User: The target is a bacterial DUF3237 domain-containing protein: MSEGTLEGPRIKARIAMPGGDWYRPGADGFGRPDVRVQFITDDDAVILLHYTGLVQMNDAFTKSAKAGNATRFEDHYMRMAMCFDVGEPKYAWLNQHLFVAEGRLTGKDQIEYHVYRVT

The starting design is this 73-residue minibinder: SPPDYRLRVADAAGNPYYVLADGRVVRARDGREVDADPQRMRITLRRRPDEPPRSFLDQLFATPAELEAYRRR

Modelled complex:
């Protein structure tokens, strides 16, 4: 079961259940994640996240991934398009926007996304 | 001309911001550096030691040979 968090000024949540992943490595050097995960907030709201994106598997990315080292966001192109689905009215603002994220490696088998609203 | 940036985003009111190559966030209107976007969220994901080998993270870090074997199944 994967571990993880979703945090922001208005939200604090953790992964509730492992999601599905239809990750497609590309012959062009780009990975294409297609991830569905479920979060539960500290006040028991369920949030579904679906994202797809591109991961540039350049030398810097690959070398750091193999070594278990972190990368910086500027080391590679790692971008996700993210959509949320939540029933709890307190979090309905998540349903009303698309989001984009930039990603980086934070260590062995760990990643971090910064998630921005699309306007 | 706009600065070198990784992303152009906006706050809740629609005001545009640049996320610069060094990670600073500046307001597009006047270039002032601002605190982290209050709407910005952070997601972290980590593979657990007992996680099944077909998880997202396993595939992200797999070698080309492992990925090819994985896809034939």
């Amino acid at each position: 079961m994967s571990e993880g968090t979703l945090e922001g000024p208005r939200i604090k949540a953790r992964i509730a259940m492992p999601g599905g992943d239809w990750y497609r490595p590309g012959a062009d050097g780009f990975g294409r994640p297609d991830v569905r995960v479920q979060f539960i907030t500290d006040d028991d709201a369920v949030i579904l996240l679906h994202y797809t994106g591109l991961v540039q598997m350049n030398d810097a990315f690959t070398k750091s991934a193999k070594a278990g080292n972190a990368t910086r966001f500027e080391d590679h192109y790692m971008r996700m398009a993210m959509c949320f689905d939540v029933g709890e009215p307190k979090y309905a603002w998540l349903n009303q926007h698309l989001f984009v994220a930039e990603g980086r490696l934070t260590g062995k088998d760990q990643i971090e996304y910064h998630v921005y609203r699309v306007t | 001309s706009p600065p070198d940036y990784r992303l152009r985003v906006a706050d809740a009111a629609g005001n545009p911001y640049y996320v610069l190559a060094d990670g600073r966030v500046v307001r597009a209107r006047d270039g002032r550096e601002v605190d982290a976007d209050p709407q910005r969220m952070r997601i972290t994901l980590r593979r657990r030691p007992d996680e099944p080998p077909r998880s997202f993270l396993d595939q992200l870090f797999a070698t080309p040979a492992e990925l090819e074997a994985y896809r034939r199944r």

How does it sit on the target?

Advisor: The prediction finds no reliable placement for it. Every structure and binding effect here is computed, not measured.

User: True or false: L67E in the binder's second helix changes binding very little.

Advisor: False; predicted binding improves. The design now settles into a pose, with E67 forming a salt bridge to target K66, a pairing leucine cannot offer. This mutant becomes the incumbent, the best design so far, on which the next mutation is made.

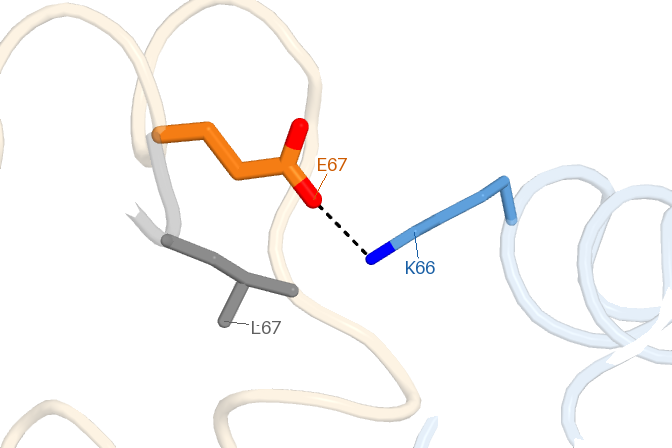
L67E near target K66, with the old binder laid onto the new pose, the old side chain gray, the new one orange and target residues blue. Here and below, any dashes link polar atoms that lie close in one sampled model; the discussion ignores those that don't recur across predictions.

User: Rate E67D as positive, negative or null for affinity.

Advisor: Negative, most likely, and the pose becomes uncertain again. Aspartate keeps the charge but is one carbon shorter, so it may not reach target K66. E67 stays.

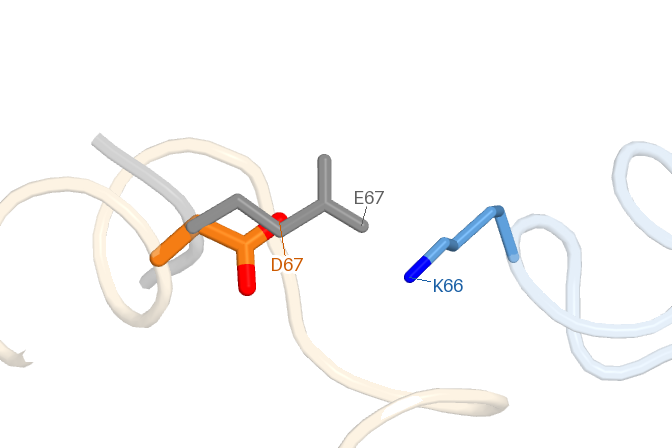
E67D beside target K66.

User: Does the binder bind better with I43V in its fourth strand?

Advisor: No, about the same in the prediction. I43 lies against target L6, M82, Y113 and V115. The smaller valine keeps only Y113, including their backbone hydrogen bond, so some of that packing seems dispensable. The incumbent stands.

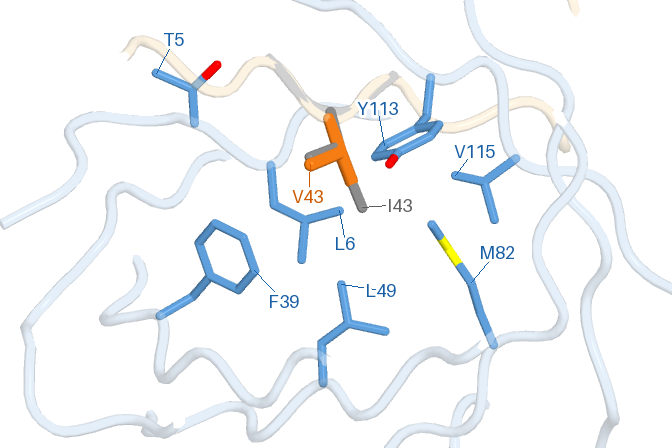
I43V among target L6, M82, Y113 and V115.

User: Does L45I, on the same strand, represent an improvement?

Advisor: No; computed binding is neither better nor worse. Isoleucine keeps leucine's packing and backbone hydrogen bond with target I111 but loses target Y51, while binder F56 loses target M80. Either hydrophobic shape appears acceptable, and the mutation is not kept.

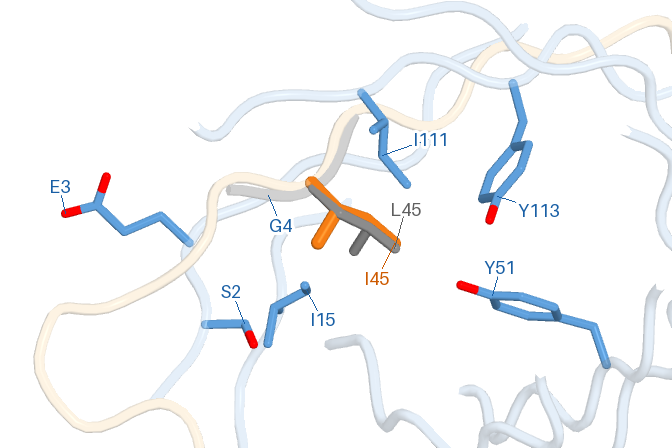
L45I with target Y51 and I111.

User: How do Q39F, M41K and L45M together alter recognition of the target?

Advisor: Predicted recognition improves. Loop residue Q39 only grazes target P9 and R10, whereas F39 rests its ring against target Y116. On the fourth strand, K41 keeps methionine's contacts with target I11 and L94 and its backbone bond to V115. It gives up packing against L6, F84, F99 and V115 but gains W93, plausibly through its hydrocarbon stem. M45 preserves leucine's contacts.

Elsewhere, binder L7, R8 and A10 gain target V100, T119 and R117 respectively, while binder R46 and F56 lose packing with target D109 and M80. No single mutation can take the credit, and all three enter the incumbent.

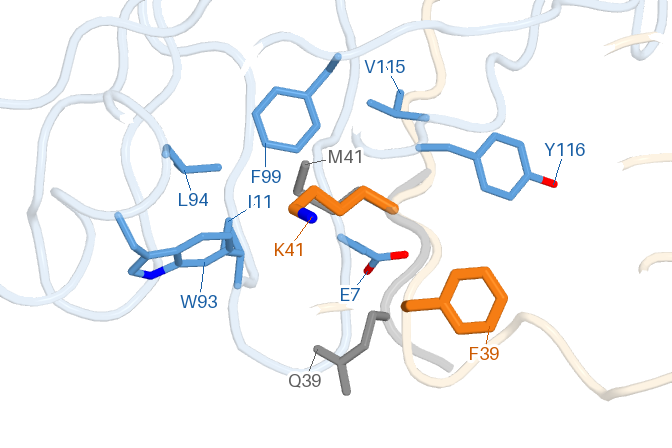
M41K and Q39F with target I11, W93, L94, V115 and Y116.

User: I'm worried D11E in the first strand might wreck binding. Should I be?

Advisor: Yes, binding is predicted to worsen sharply, with no dependable pose left. D11 only brushes target R117, so the contacts don't explain why one extra carbon costs so much. D11 stays.

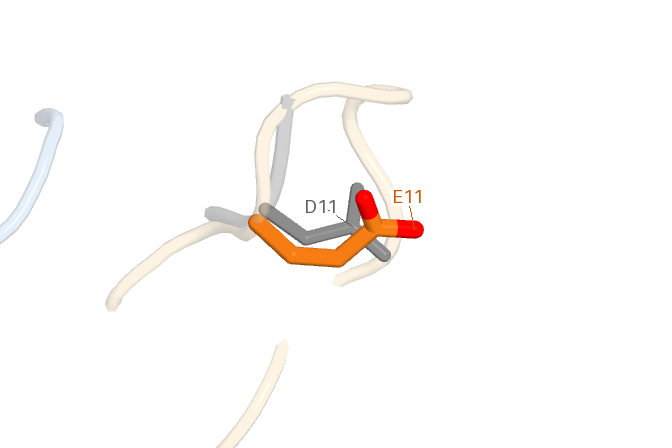
D11E, with no target residue close enough to be drawn.

User: True or false: the loop mutation R48E changes binding very little.

Advisor: True, as modelled. R48 contacts target M1 and forms a salt bridge with target E3; glutamate instead touches and hydrogen-bonds to target S2. Binder D50 loses its bond to target M1, and binder F56 gains target M57. The target's N-terminus seems to accommodate either charge, and the incumbent stands.

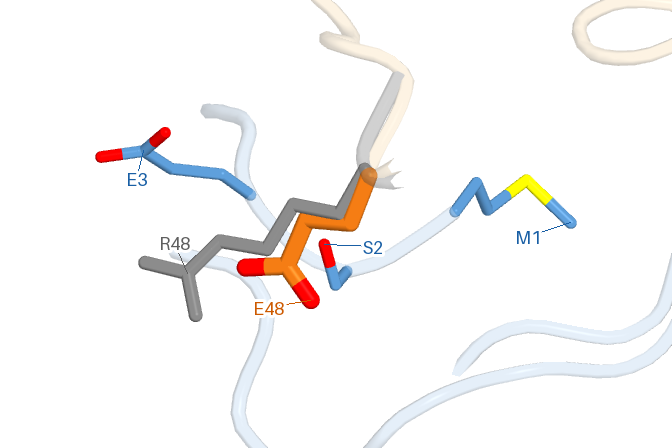
R48E beside target M1, S2 and E3.

User: Rate A10G, P16A and R42M together as positive, negative or null.

Advisor: Strongly negative, most likely, and the pose is no longer trustworthy. In the incumbent, first-strand A10 pairs its backbone with target R117 and touches T119, while second-strand P16 just skims T119. Fourth-strand R42 has a backbone bond to target E7 and a salt bridge to E112. Glycine may loosen the strand and methionine cannot pair with an acid, but the blame can't be divided. None is kept.

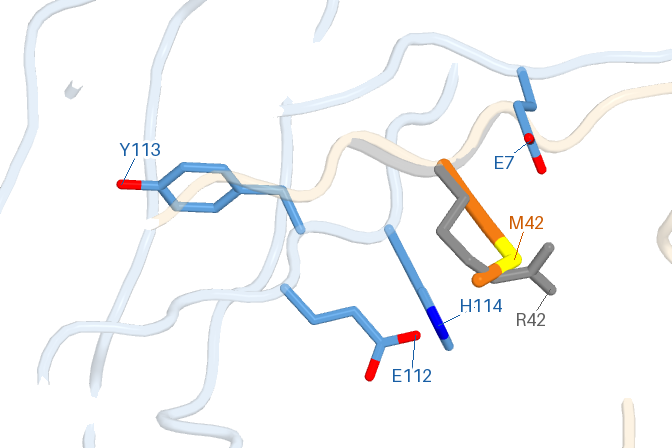
R42M with target E7, E112, Y113 and H114.

User: Does the binder bind better with M45R?

Advisor: No, it is predicted to bind far worse. M45 nestles against target Y51 and I111, with a backbone bond to I111. Arginine moves to target D109, forming a salt bridge and a backbone bond there, while binder R6 and K41 lose target E74 and I11. Since leucine, isoleucine and methionine are all tolerated, this spot probably needs a nonpolar side chain. M45 stays.

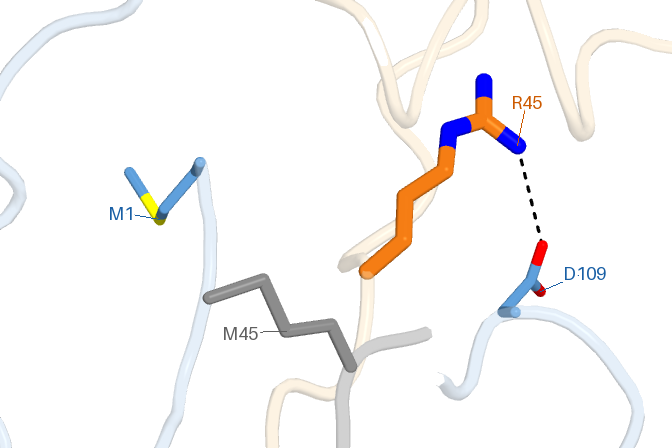
M45R with target M1 and D109, the old binder laid onto the new pose.

User: Does the mutant with I43T, L57M and E67W represent an improvement?

Advisor: No, it is a large predicted regression, without a credible pose. Threonine brings a hydroxyl to I43's oily patch around target L6, M82 and V115. Methionine replaces the first-helix leucine that leans on target I111, and tryptophan cannot make E67's salt bridge with target K66. Any of these could contribute, and all are dropped.

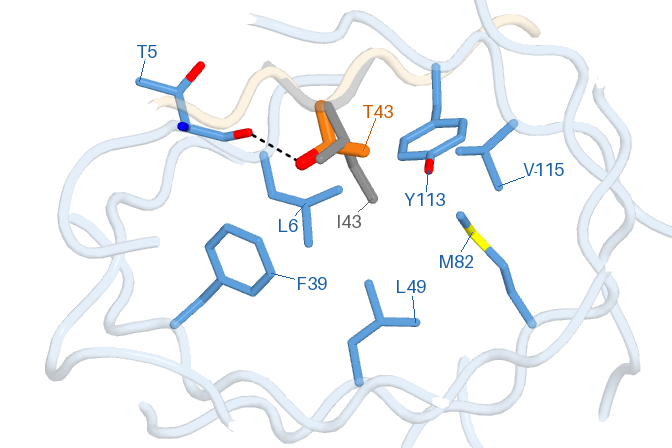
I43T among target L6, M82, Y113 and V115.

User: How do R8K, A10T and F61D alter recognition?

Advisor: Computed recognition worsens greatly. On the first strand, K8 loses arginine's hydrogen bond to target T119, and T10 still touches T119 but loses alanine's backbone pairing with target R117. In the first helix, F61 lies across target A65, D109, Q110 and I111; aspartate trades all that for a salt bridge to target K108.

Binder L7 and K41 also lose packing, and contacts at the target's N-terminus rearrange. Lost ring burial and strand pairing are both plausible causes. The incumbent stands.

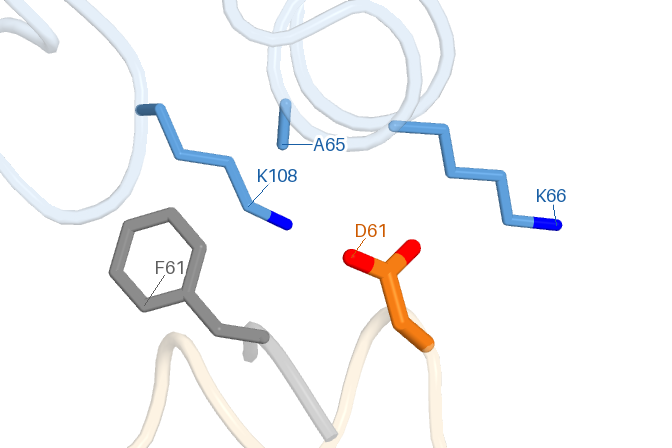
F61D with target A65, K66 and K108, the old binder laid onto the new pose.

User: I'm worried R42L, F56Y and F61R might wreck binding. Should I be?

Advisor: Yes, predicted binding falls steeply and the placement becomes unreliable. Leucine cannot keep R42's salt bridge to target E112. Tyrosine adds a hydroxyl where first-helix F56 sits among target Y23, P33, V55 and M78, and arginine puts a charge in place of F61's ring. Their separate effects are unknown, and none is kept.

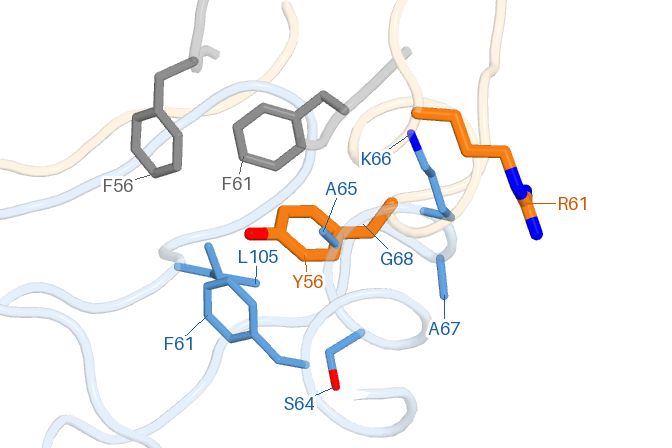
F56Y and F61R near target F61, A65, K66 and L105, the mutant laid onto the incumbent's pose.

User: True or false: Q59R in the first helix changes binding very little.

Advisor: False; modelled binding improves. Both side chains lie against target Y23, and arginine may suit that ring through a cation–π interaction. However, the backbone bonds from binder 59 and L60 to target K66 disappear, as do bonds from binder R40 and D50, so the contacts don't readily explain the gain. R59 joins the incumbent.

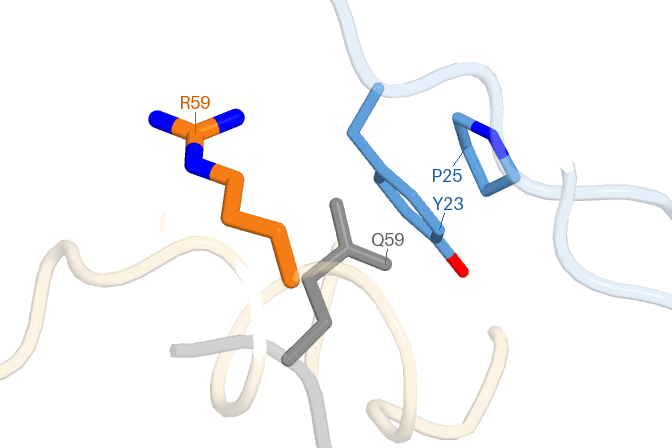
Q59R beside target Y23 and P25.

User: Rate the loop mutations D37A and R54N as positive, negative or null.

Advisor: Positive, most likely. Position 37 only grazes target P9 before and after, and N54 brushes target Y23 where arginine has no stable partner. Elsewhere, binder K41 gains packing against target L94, R46 hydrogen-bonds to target Q110, and R59 recovers the backbone bond to target K66. The benefit may be indirect and belongs to the pair, so both carry forward.

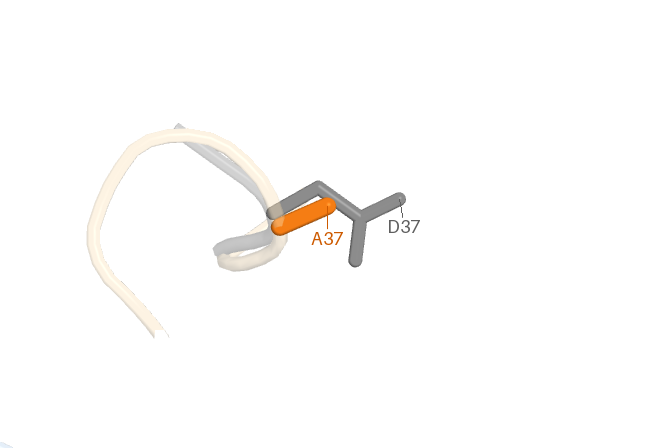
D37A, with no target residue close enough to be drawn.

User: Does the binder bind better with D58N in the first helix?

Advisor: Yes, better, by the prediction. D58 has no lasting target contact, and the similarly sized but neutral asparagine just reaches target K66. So light a touch hardly explains the gain. N58 joins the incumbent.

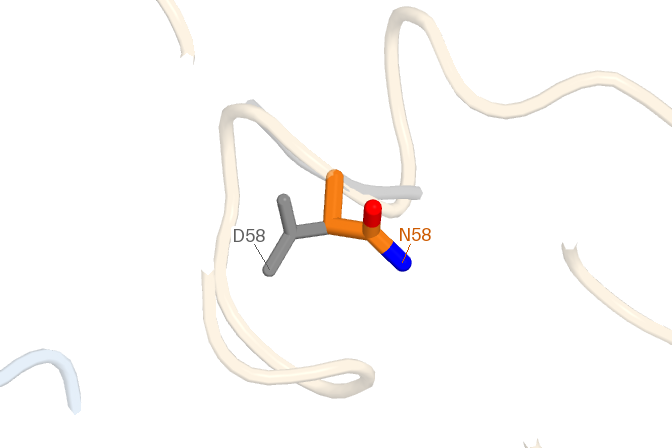
D58N, with no target residue close enough to be drawn.

User: Does the loop mutation A21H represent an improvement?

Advisor: No; predicted binding is neither better nor worse. Alanine and histidine both only skim target E74, so the extra bulk apparently finds little to engage. A21 stays.

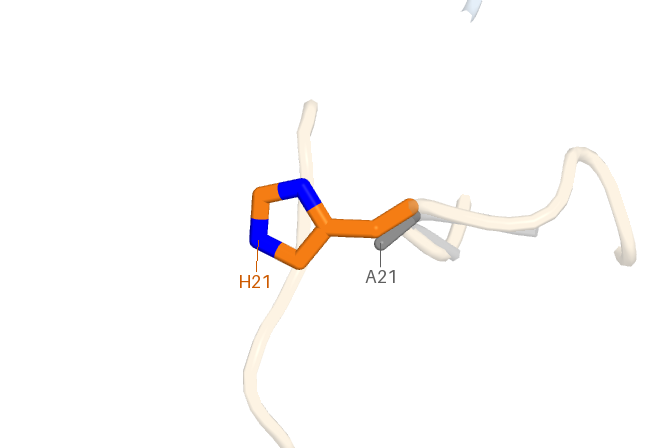
A21H, with no target residue close enough to be drawn.

User: How does R46Q on the fourth strand alter recognition?

Advisor: Modelled recognition is essentially unchanged. Glutamine keeps arginine's backbone pairing with target E3, packing against D109 and hydrogen bond to Q110, while its bond to the target backbone shifts from K108 to D109. Binder R48 gains a salt bridge with target E3. Hydrogen bonding seems to matter more than charge at 46, and the incumbent stands.

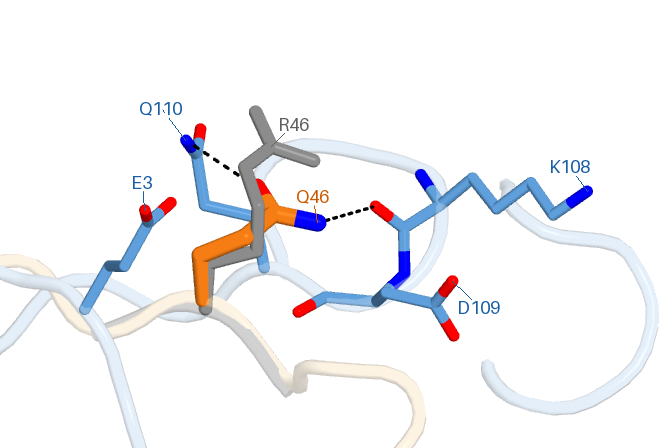
R46Q with target E3, K108, D109 and Q110.

User: Which design comes out best overall?

Advisor: The one carrying D37A, Q39F, M41K, L45M, R54N, D58N, Q59R and L67E, which has a confident interface and far better predicted binding than the start: SPPDYRLRVADAAGNPYYVLADGRVVRARDGREVDAAPFRKRITMRRRPDEPPNSFLNRLFATPAEEEAYRRR

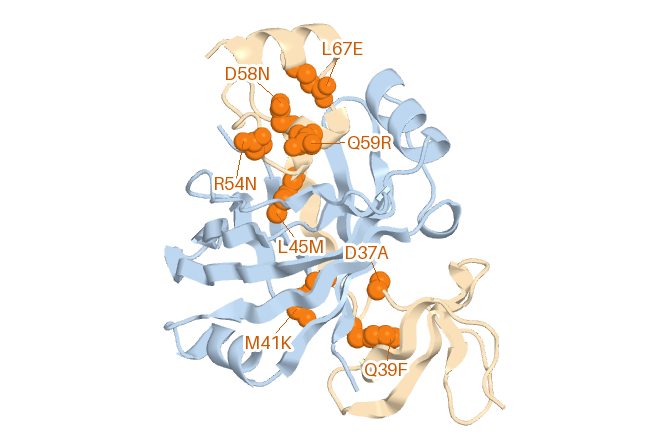
The final complex, with the target pale blue, the binder pale orange and side chains that differ from the start as orange spheres.

User: What does this target want from a binder?

Advisor: The predictions favor a strand, binder 41 to 46, that pairs its backbone with target V115, Y113 and I111 on one side and E7, T5 and E3 on the other. Along it they favor nonpolar side chains at 43 and 45, R42 beside target E7 and E112, and a hydrogen-bonding side chain at 46.

In the modelled complex, binder L7, V9, V19 and F39 gather around target Y116, A10 pairs with target R117, and R6 forms salt bridges with target E74 and E102. The first helix supplies hydrophobic F56, L57, L60 and F61. The predictions also prefer arginine at 59, asparagine at 58 and glutamate at 67, although E67's salt bridge is not among the final contacts.

They disfavor arginine at 45, glutamate at 11 and aspartate at 67. Changing A10, removing R42's charge or putting a charge at 61 also looks risky, though each appears only alongside other mutations. A new salt bridge is no sure gain: the mutants that trade hydrophobic packing at 45 or 61 for one are both predicted to bind far worse.